# Designing a nanobody against a PEP-CTERM domain protein

The target is a PEP-CTERM protein-sorting domain-containing protein from Betaproteobacteria.

Target sequence: MELTEINQTHTLQQFDASLGTLNSVTITLDGRVLSSASLLNEAAQTQIFGFVSTENFFLTGPGSIFQTFDAPLFNYGPSPIAGGQRVDLGAQDISNTLTFTAADLGSFIGGGTVDFLCTTAISNTQTGGGGNILIEQSTTAGCGLNVVYDYTADTPVEVPEPGSLALLGVAALGLVAVRRRRS

Starting nanobody, numbered sequentially along the chain: QVQLQESGGGLVQAGGSLRLSCTVSGRTPSNFAMGWFRQAAGKGREFVAAMLWNSGTTYHTDSVKGRFTISKDSAKNTMYLQMNSLKPEDTAVYYCAHQAVQTGNSQPEDDVNWGQGTQVTVSS

Computed backbone of the complex, before any changes:
């Protein structure tokens, strides 16, 4: 049985302003949850029971980024469960994507790094059952993060001294892409 | 639209406590999250704590776990941040934030609603 609450830090390179003018930052959060559940009535008598289970994905990041979404897992009843009966709710494999743009571009500009925090939590509610329904649930969740910088290249400046490397930087750290535009 | 009013900031000695409040008014979606962010002088705004309004699920950054508690009073549409065992590094402007919880694959605009901020100063 795995705990579904995760706390993942994603560290990304900032946009190097020597490449040009940053136009936008697009963030894609990919959430995935795998969950299985069953309900067992441990009483001798029929119990009316309702069960709603949701996985929440929560993202914070630079520029005051604050984003959240839900992945519904189970929505059972309310329905009767006979004494001793087990109801198998099966398994859910849900992938959700949230894409948005950063409002504060300045937070992404610099020579260092920025952090995103992705946290997941399961939220369960139940009704009825009289304390007699055993919920057995196993859930695994995770976050993927992709960041795209869209920029306009500045007019090229004189290349410094011949012994230096002139680089057009593409930061491809699996979660960061740079898209170049000409103005 | 959603309006946020913060209160409760001030000056306190290290080891002391404060409780911040954020009252929500205006048009509010049925499923939303509320949060606290802070910004120290010369630094970017950073996450402190958040809660899902309906379920009561809470999130805290590691540096405040065990010291800060986020809670709500639904009748007053007010979120609280109880800050205990305060340290000088907790000194910052604290901001309340509000955002609707998204469902499914969507591309919302970046539409977090922010309060005006309240100053917390912790002296050594």
């Amino acid at each position: 049985m795995e705990l579904t609450e995760i706390n993942q830090t994603h560290t990304l390179q900032q946009f190097d302003a020597s490449l040009g003018t940053l136009n936008s930052v697009t963030i894609t959060l990919d959430g995935r949850v795998l969950s299985s559940a069953s309900l067992l009535n441990e009483a001798a008598q029929t119990q009316i029971f309702g069960f709603v289970s949701t996985e929440n994905f929560f993202l914070t990041g630079p520029g005051s980024i604050f984003q959240t979404f839900d992945a519904p897992l189970f929505n059972y009843g309310p329905s009767p469960i006979a004494g001793g009966q087990r109801v198998d709710l099966g398994a859910q494999d849900i992938s959700n994507t949230l894409t948005f743009t950063a409002a504060d571009l300045g937070s992404f500009i610099g020579g260092g790094t920025v952090d995103f925090l992705c946290t997941t939590a399961i939220s369960n509610t139940q009704t009825g059952g009289g304390g007699n329904i055993l919920i057995e649930q196993s859930t695994t969740a995770g976050c993927g993060l992709n960041v795209v910088y869209d920029y306009t290249a500045d007019t090229p400046v004189e290349v410094p001294e011949p012994g230096s490397l002139a680089l057009l930087g593409v930061a491809a750290l699996g979660l960061v892409a740079v898209r170049r535009r000409r103005s | 639209q959603v309006q946020l009013q913060e209160s409760g900031g001030g000056l306190v000695q290290a080891g002391g406590s404060l409780r911040l409040s954020c009252t929500v008014s205006g048009r509010t979606p049925s499923n939303f999250a509320m949060g606290w962010f802070r910004q120290a002088a010369g630094k970017g705004r950073e996450f402190v704590a958040a809660m899902l309004w309906n379920s009561g699920t809470t999130y805290h950054t590691d540096s405040v776990k065990g010291r800060f508690t986020i809670s709500k009073d639904s009748a007053k549409n007010t979120m609280y941040l109880q800050m205990n065992s305060l340290k000088p590094e907790d000194t910052a402007v604290y901001y309340c934030a509000h955002q609707a919880v998204q469902t499914g694959n969507s591309q919302p605009e970046d539409d977090v609603n922010w309060g005006q901020g309240t100053q917390v100063t912790v002296s050594s």

All structures and binding outcomes here are computed predictions, not laboratory measurements.

## 1. What does Q107I do in CDR3?

Q107I is predicted to weaken binding relative to the starting design. The glutamine only grazes target T99, and with isoleucine the nanobody has no reliable placement. Losing so faint a contact hardly explains the result.

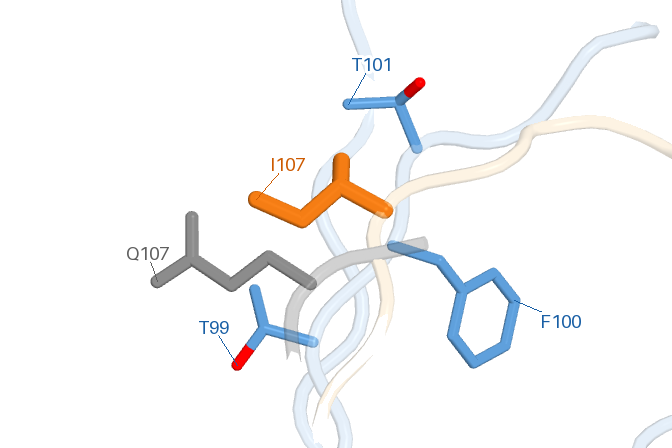
Q107I near target T99, F100 and T101, with the old side chain gray, the new one orange and the target blue. Only one of the repeated predictions is pictured each time, with dashes for its possible hydrogen bonds; the description keeps to bonds found in a majority of the models.

## 2. How does L52I+Q102T fare?

Predicted affinity falls with L52I+Q102T. Originally, L52 in CDR2 rests against target N56, while Q102 in CDR3 lies against target F69 and forms backbone hydrogen bonds with T68 and D70. The variant's binding mode is uncertain, and either mutation could be responsible.

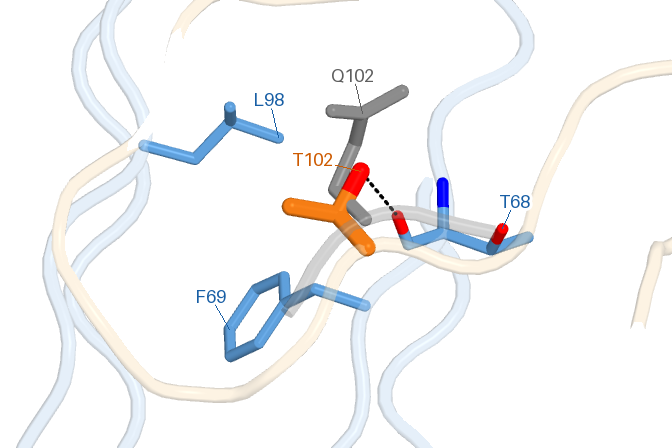
Q102T beside target T68, F69 and L98.

## 3. What happens with Q99Y?

Q99Y is predicted to diminish binding sharply. This CDR3 glutamine nestles against target F66 and Q67 and hydrogen-bonds to both. No convincing complex forms with tyrosine, whose ring may be too bulky here.

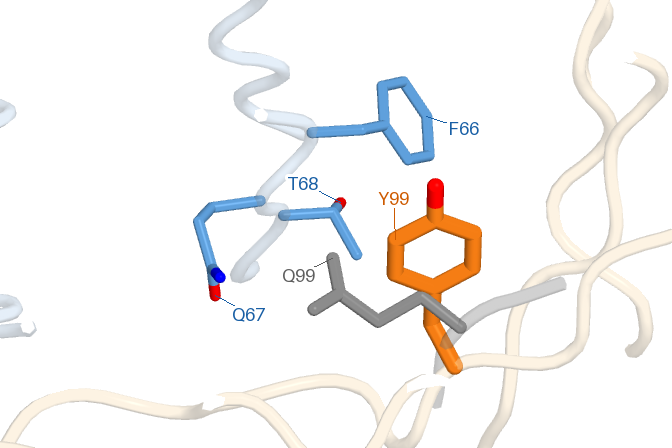
Q99Y beside target F66, Q67 and T68.

## 4. Does G104S make a difference?

G104S leaves predicted affinity about level and is not kept. The CDR3 glycine brushes target D70, N96 and T97, and serine finds no lasting partner.

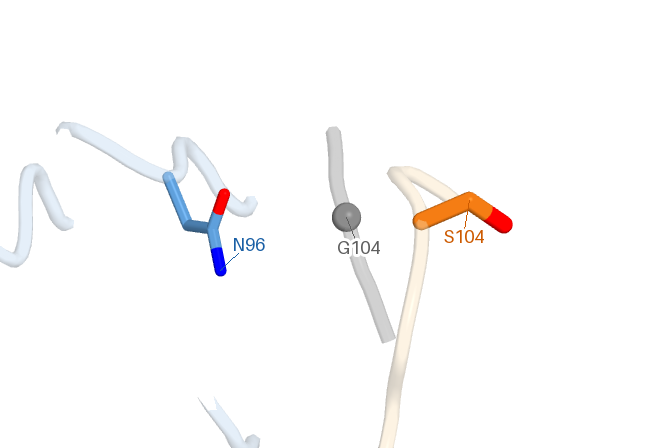
G104S near target N96.

## 5. What comes of S55V+S106G?

S55V+S106G is predicted to be harmless, but brings no clear gain and is set aside. In CDR2, V55 settles against target S123, which serine only skimmed. In CDR3, G106 replaces faint contacts with backbone hydrogen bonds to target T97 and T99. Glycine's extra flexibility might offset these additions.

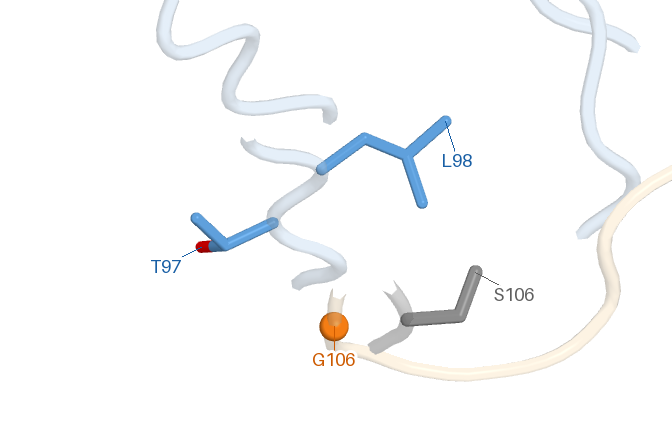
S106G alongside target T97 and L98.

## 6. How does G104P affect CDR3?

G104P is predicted to strengthen binding, and this variant becomes the current lead. Proline presses against target F69 and N96, and binder P108 now reaches target F100, although binder Q102 loses its F69 contact and D70 hydrogen bond. Proline's ring probably both fills space and stiffens the loop, which serine could not do in the same way.

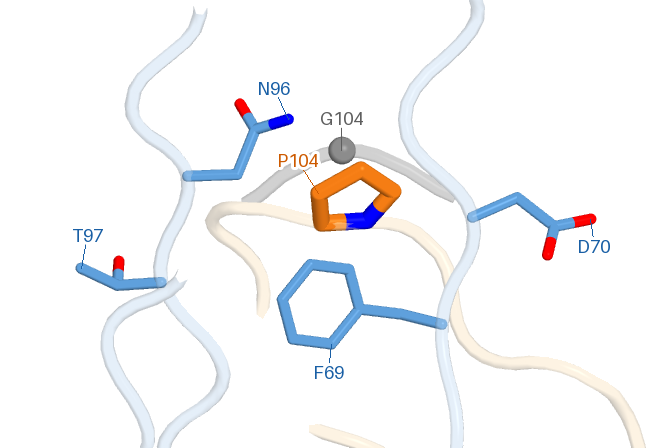
G104P among target F69, D70, N96 and T97.

## 7. What is the effect of L52I+A100V?

L52I+A100V is expected to reduce affinity greatly against the current lead. I52 extends its contacts from target N56 to F58 and T68, while CDR3's V100, like alanine, scarcely meets target T68. Binder Y59 loses its hydrogen bond to target N56, a possible cost, but the two mutations cannot be judged separately.

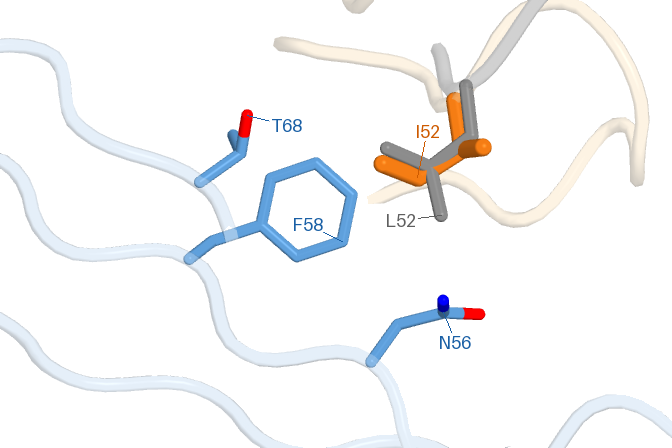
L52I beside target N56, F58 and T68.

## 8. Where does Q102Y lead?

With Q102Y, predicted affinity falls steeply. In the current lead, the glutamine pairs its backbone with target T68 and lies against T68 and L98. Tyrosine leaves the complex poorly defined, perhaps because a rigid ring cannot fit where a flexible chain does.

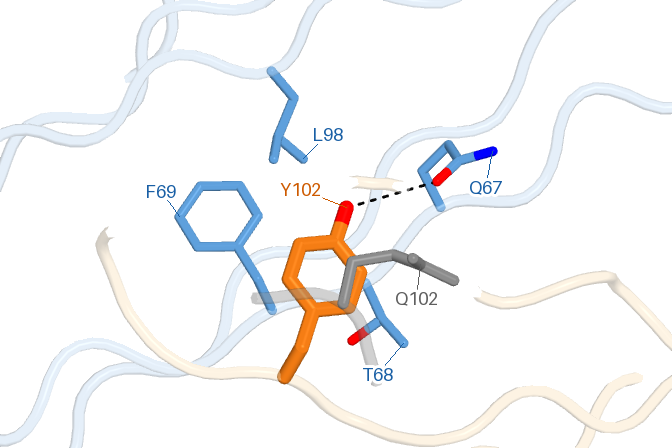
Q102Y among target Q67, T68, F69 and L98.

## 9. What does Q107L change?

Q107L is predicted to be very harmful. Glutamine lightly touches target T99 and F100, whereas leucine holds no consistent contact. Other contacts shift, and binder Y59 loses its hydrogen bond to target N56. Together with Q107I, this suggests that hydrophobic side chains suit this probably exposed position poorly.

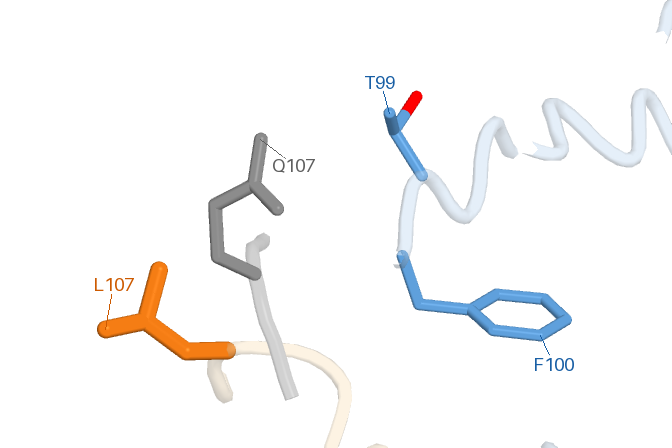
Q107L near target T99 and F100.

## 10. How does CDR1 respond to G35N?

G35N is predicted to weaken binding severely. The glycine sits just within reach of target F66, and with asparagine no dependable docking emerges. The absence of a side chain may be what leaves room for the target's ring.

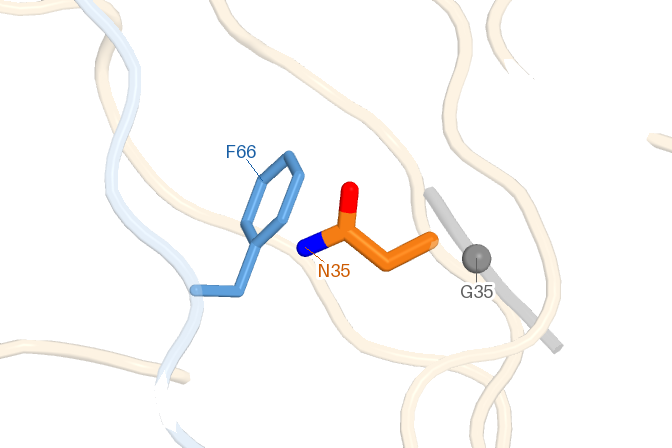
G35N next to target F66.

## 11. What follows from Y59L in CDR2?

Y59L is expected to reduce affinity. Tyrosine hydrogen-bonds to target N56 and spreads across F58, T119 and A121, while leucine keeps only F58 and T119. The likely cost is the missing hydroxyl and the smaller contact surface.

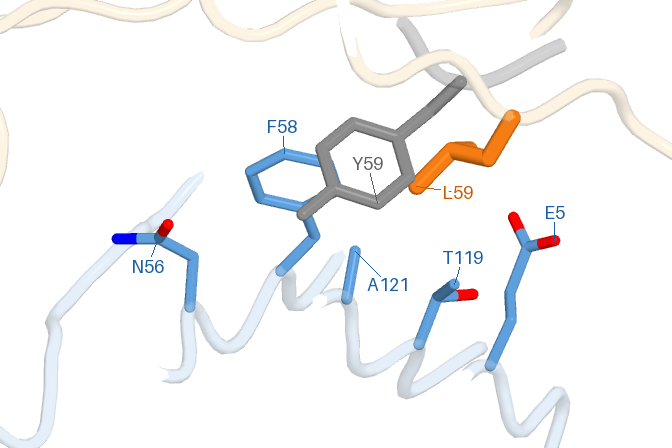
Y59L with target E5, N56, F58, T119 and A121.

## 12. How does S106F play out?

Predicted affinity drops a long way with S106F. Serine runs lightly along target T97, L98 and T99, and phenylalanine leaves the nanobody without a credible position. Since glycine is tolerated, at least alongside S55V, the loop may need a small residue to approach this strand.

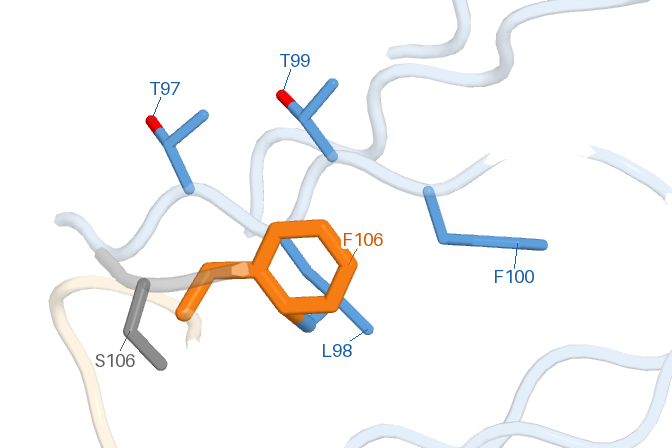
S106F alongside target T97, L98, T99 and F100.

## 13. What does Q99T do?

Q99T is predicted to boost binding and joins G104P in the current lead. Before the mutation, glutamine contacts target F66 and Q67; threonine keeps only F66. The contacts do not explain the gain, though the contrast with tyrosine suggests that a compact side chain fits best.

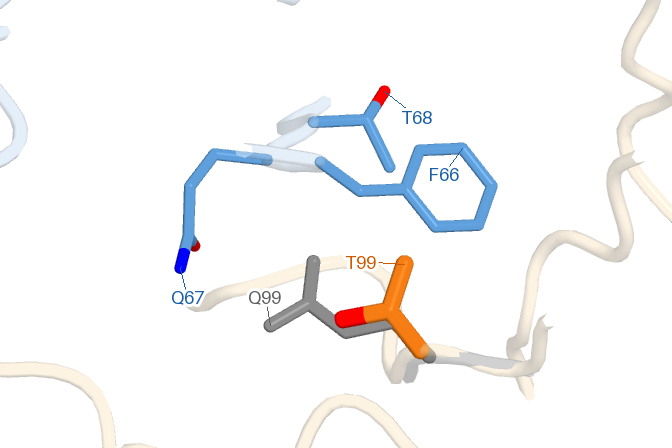
Q99T beside target F66, Q67 and T68.

## 14. How does T57I+P108F turn out?

T57I+P108F is expected to enhance affinity, and both mutations enter the current lead. In CDR2, I57 lies firmly against target A121 and S123, which threonine merely brushed. In CDR3, F108 keeps proline's contacts with target L98 and F100, adds Q67, and forms backbone hydrogen bonds with target T99 and T101.

Replacing proline frees a backbone NH for strand pairing, and both new side chains offer more nonpolar surface. Either mutation, or both, could account for the gain.

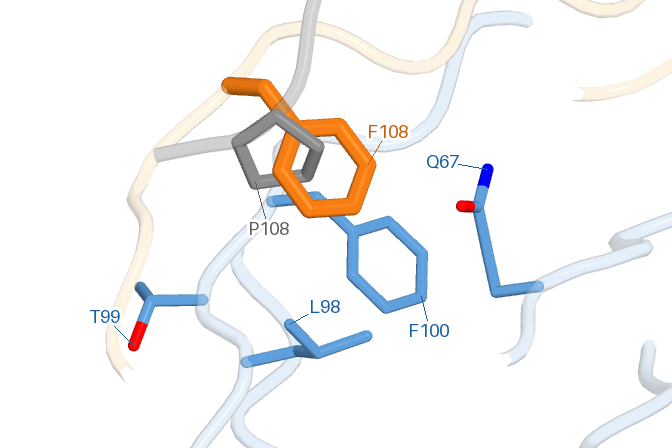
P108F among target Q67, L98, T99 and F100.

## 15. Does Q102R matter?

Q102R is predicted to leave binding much as it is, so glutamine stays. Both residues hydrogen-bond to target Q67, pair with the backbone of T68 and touch L98. Unlike tyrosine, arginine shares glutamine's flexible stem and polar tip, which may explain the tolerance.

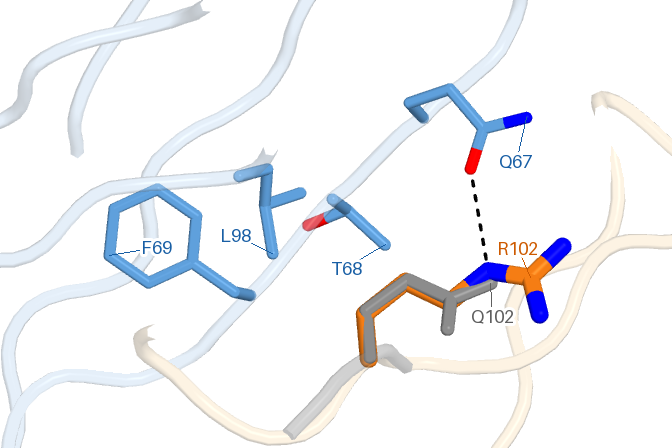
Q102R among target Q67, T68, F69 and L98.

## 16. What about L52V?

Predicted affinity holds about steady with L52V, which is not adopted. The shorter valine loosens leucine's contact with target N56. Elsewhere, binder I57 reaches target L3 and binder K65 forms a salt bridge with target E5, possibly compensating.

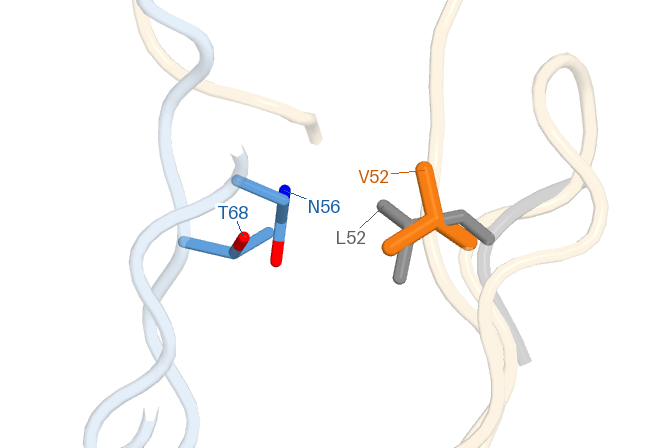
L52V near target N56 and T68.

## What does this target want from a binder?

The best design carries T57I+Q99T+G104P+P108F. It is predicted to bind far more strongly than the starting nanobody, with a confidently modelled interface.

Final sequence: QVQLQESGGGLVQAGGSLRLSCTVSGRTPSNFAMGWFRQAAGKGREFVAAMLWNSGITYHTDSVKGRFTISKDSAKNTMYLQMNSLKPEDTAVYYCAHTAVQTPNSQFEDDVNWGQGTQVTVSS

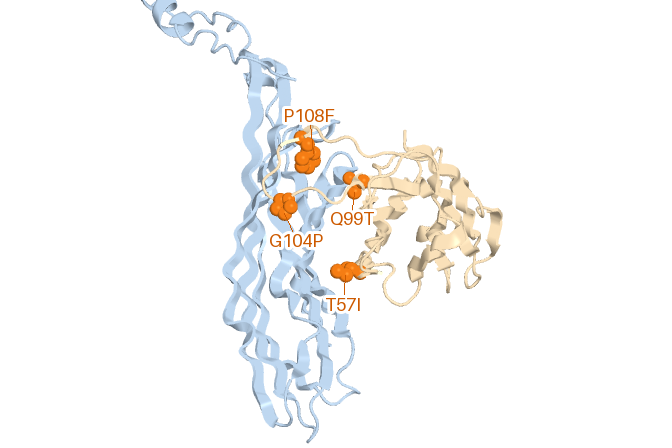
The final complex, with the target pale blue, the nanobody pale orange and the mutated side chains as orange spheres.

The predictions favor a largely nonpolar cover for target F58 and F66, supplied by binder F37, F47, A50, A97 and V112. In CDR2, they favor tyrosine at 59, which joins a broad ring to a hydrogen bond with target N56. Position 52 accepts leucine or valine.

In CDR3, they favor compact threonine at 99, flexible polar glutamine or arginine at 102, and proline at 104 against target F69 and N96. Binder N105, S106, F108 and D110 pair their backbones with the target's T97 to T101 stretch. Phenylalanine at 108 and isoleucine at 57 are favored as a pair, adding nonpolar surface against target L98 and F100, and A121 and S123, respectively.

The predictions argue against aromatic rings at binder positions 99, 102 and 106, asparagine in place of G35, and leucine or isoleucine at 107. L52I appears only in pairs predicted to weaken binding, so its own effect remains unresolved.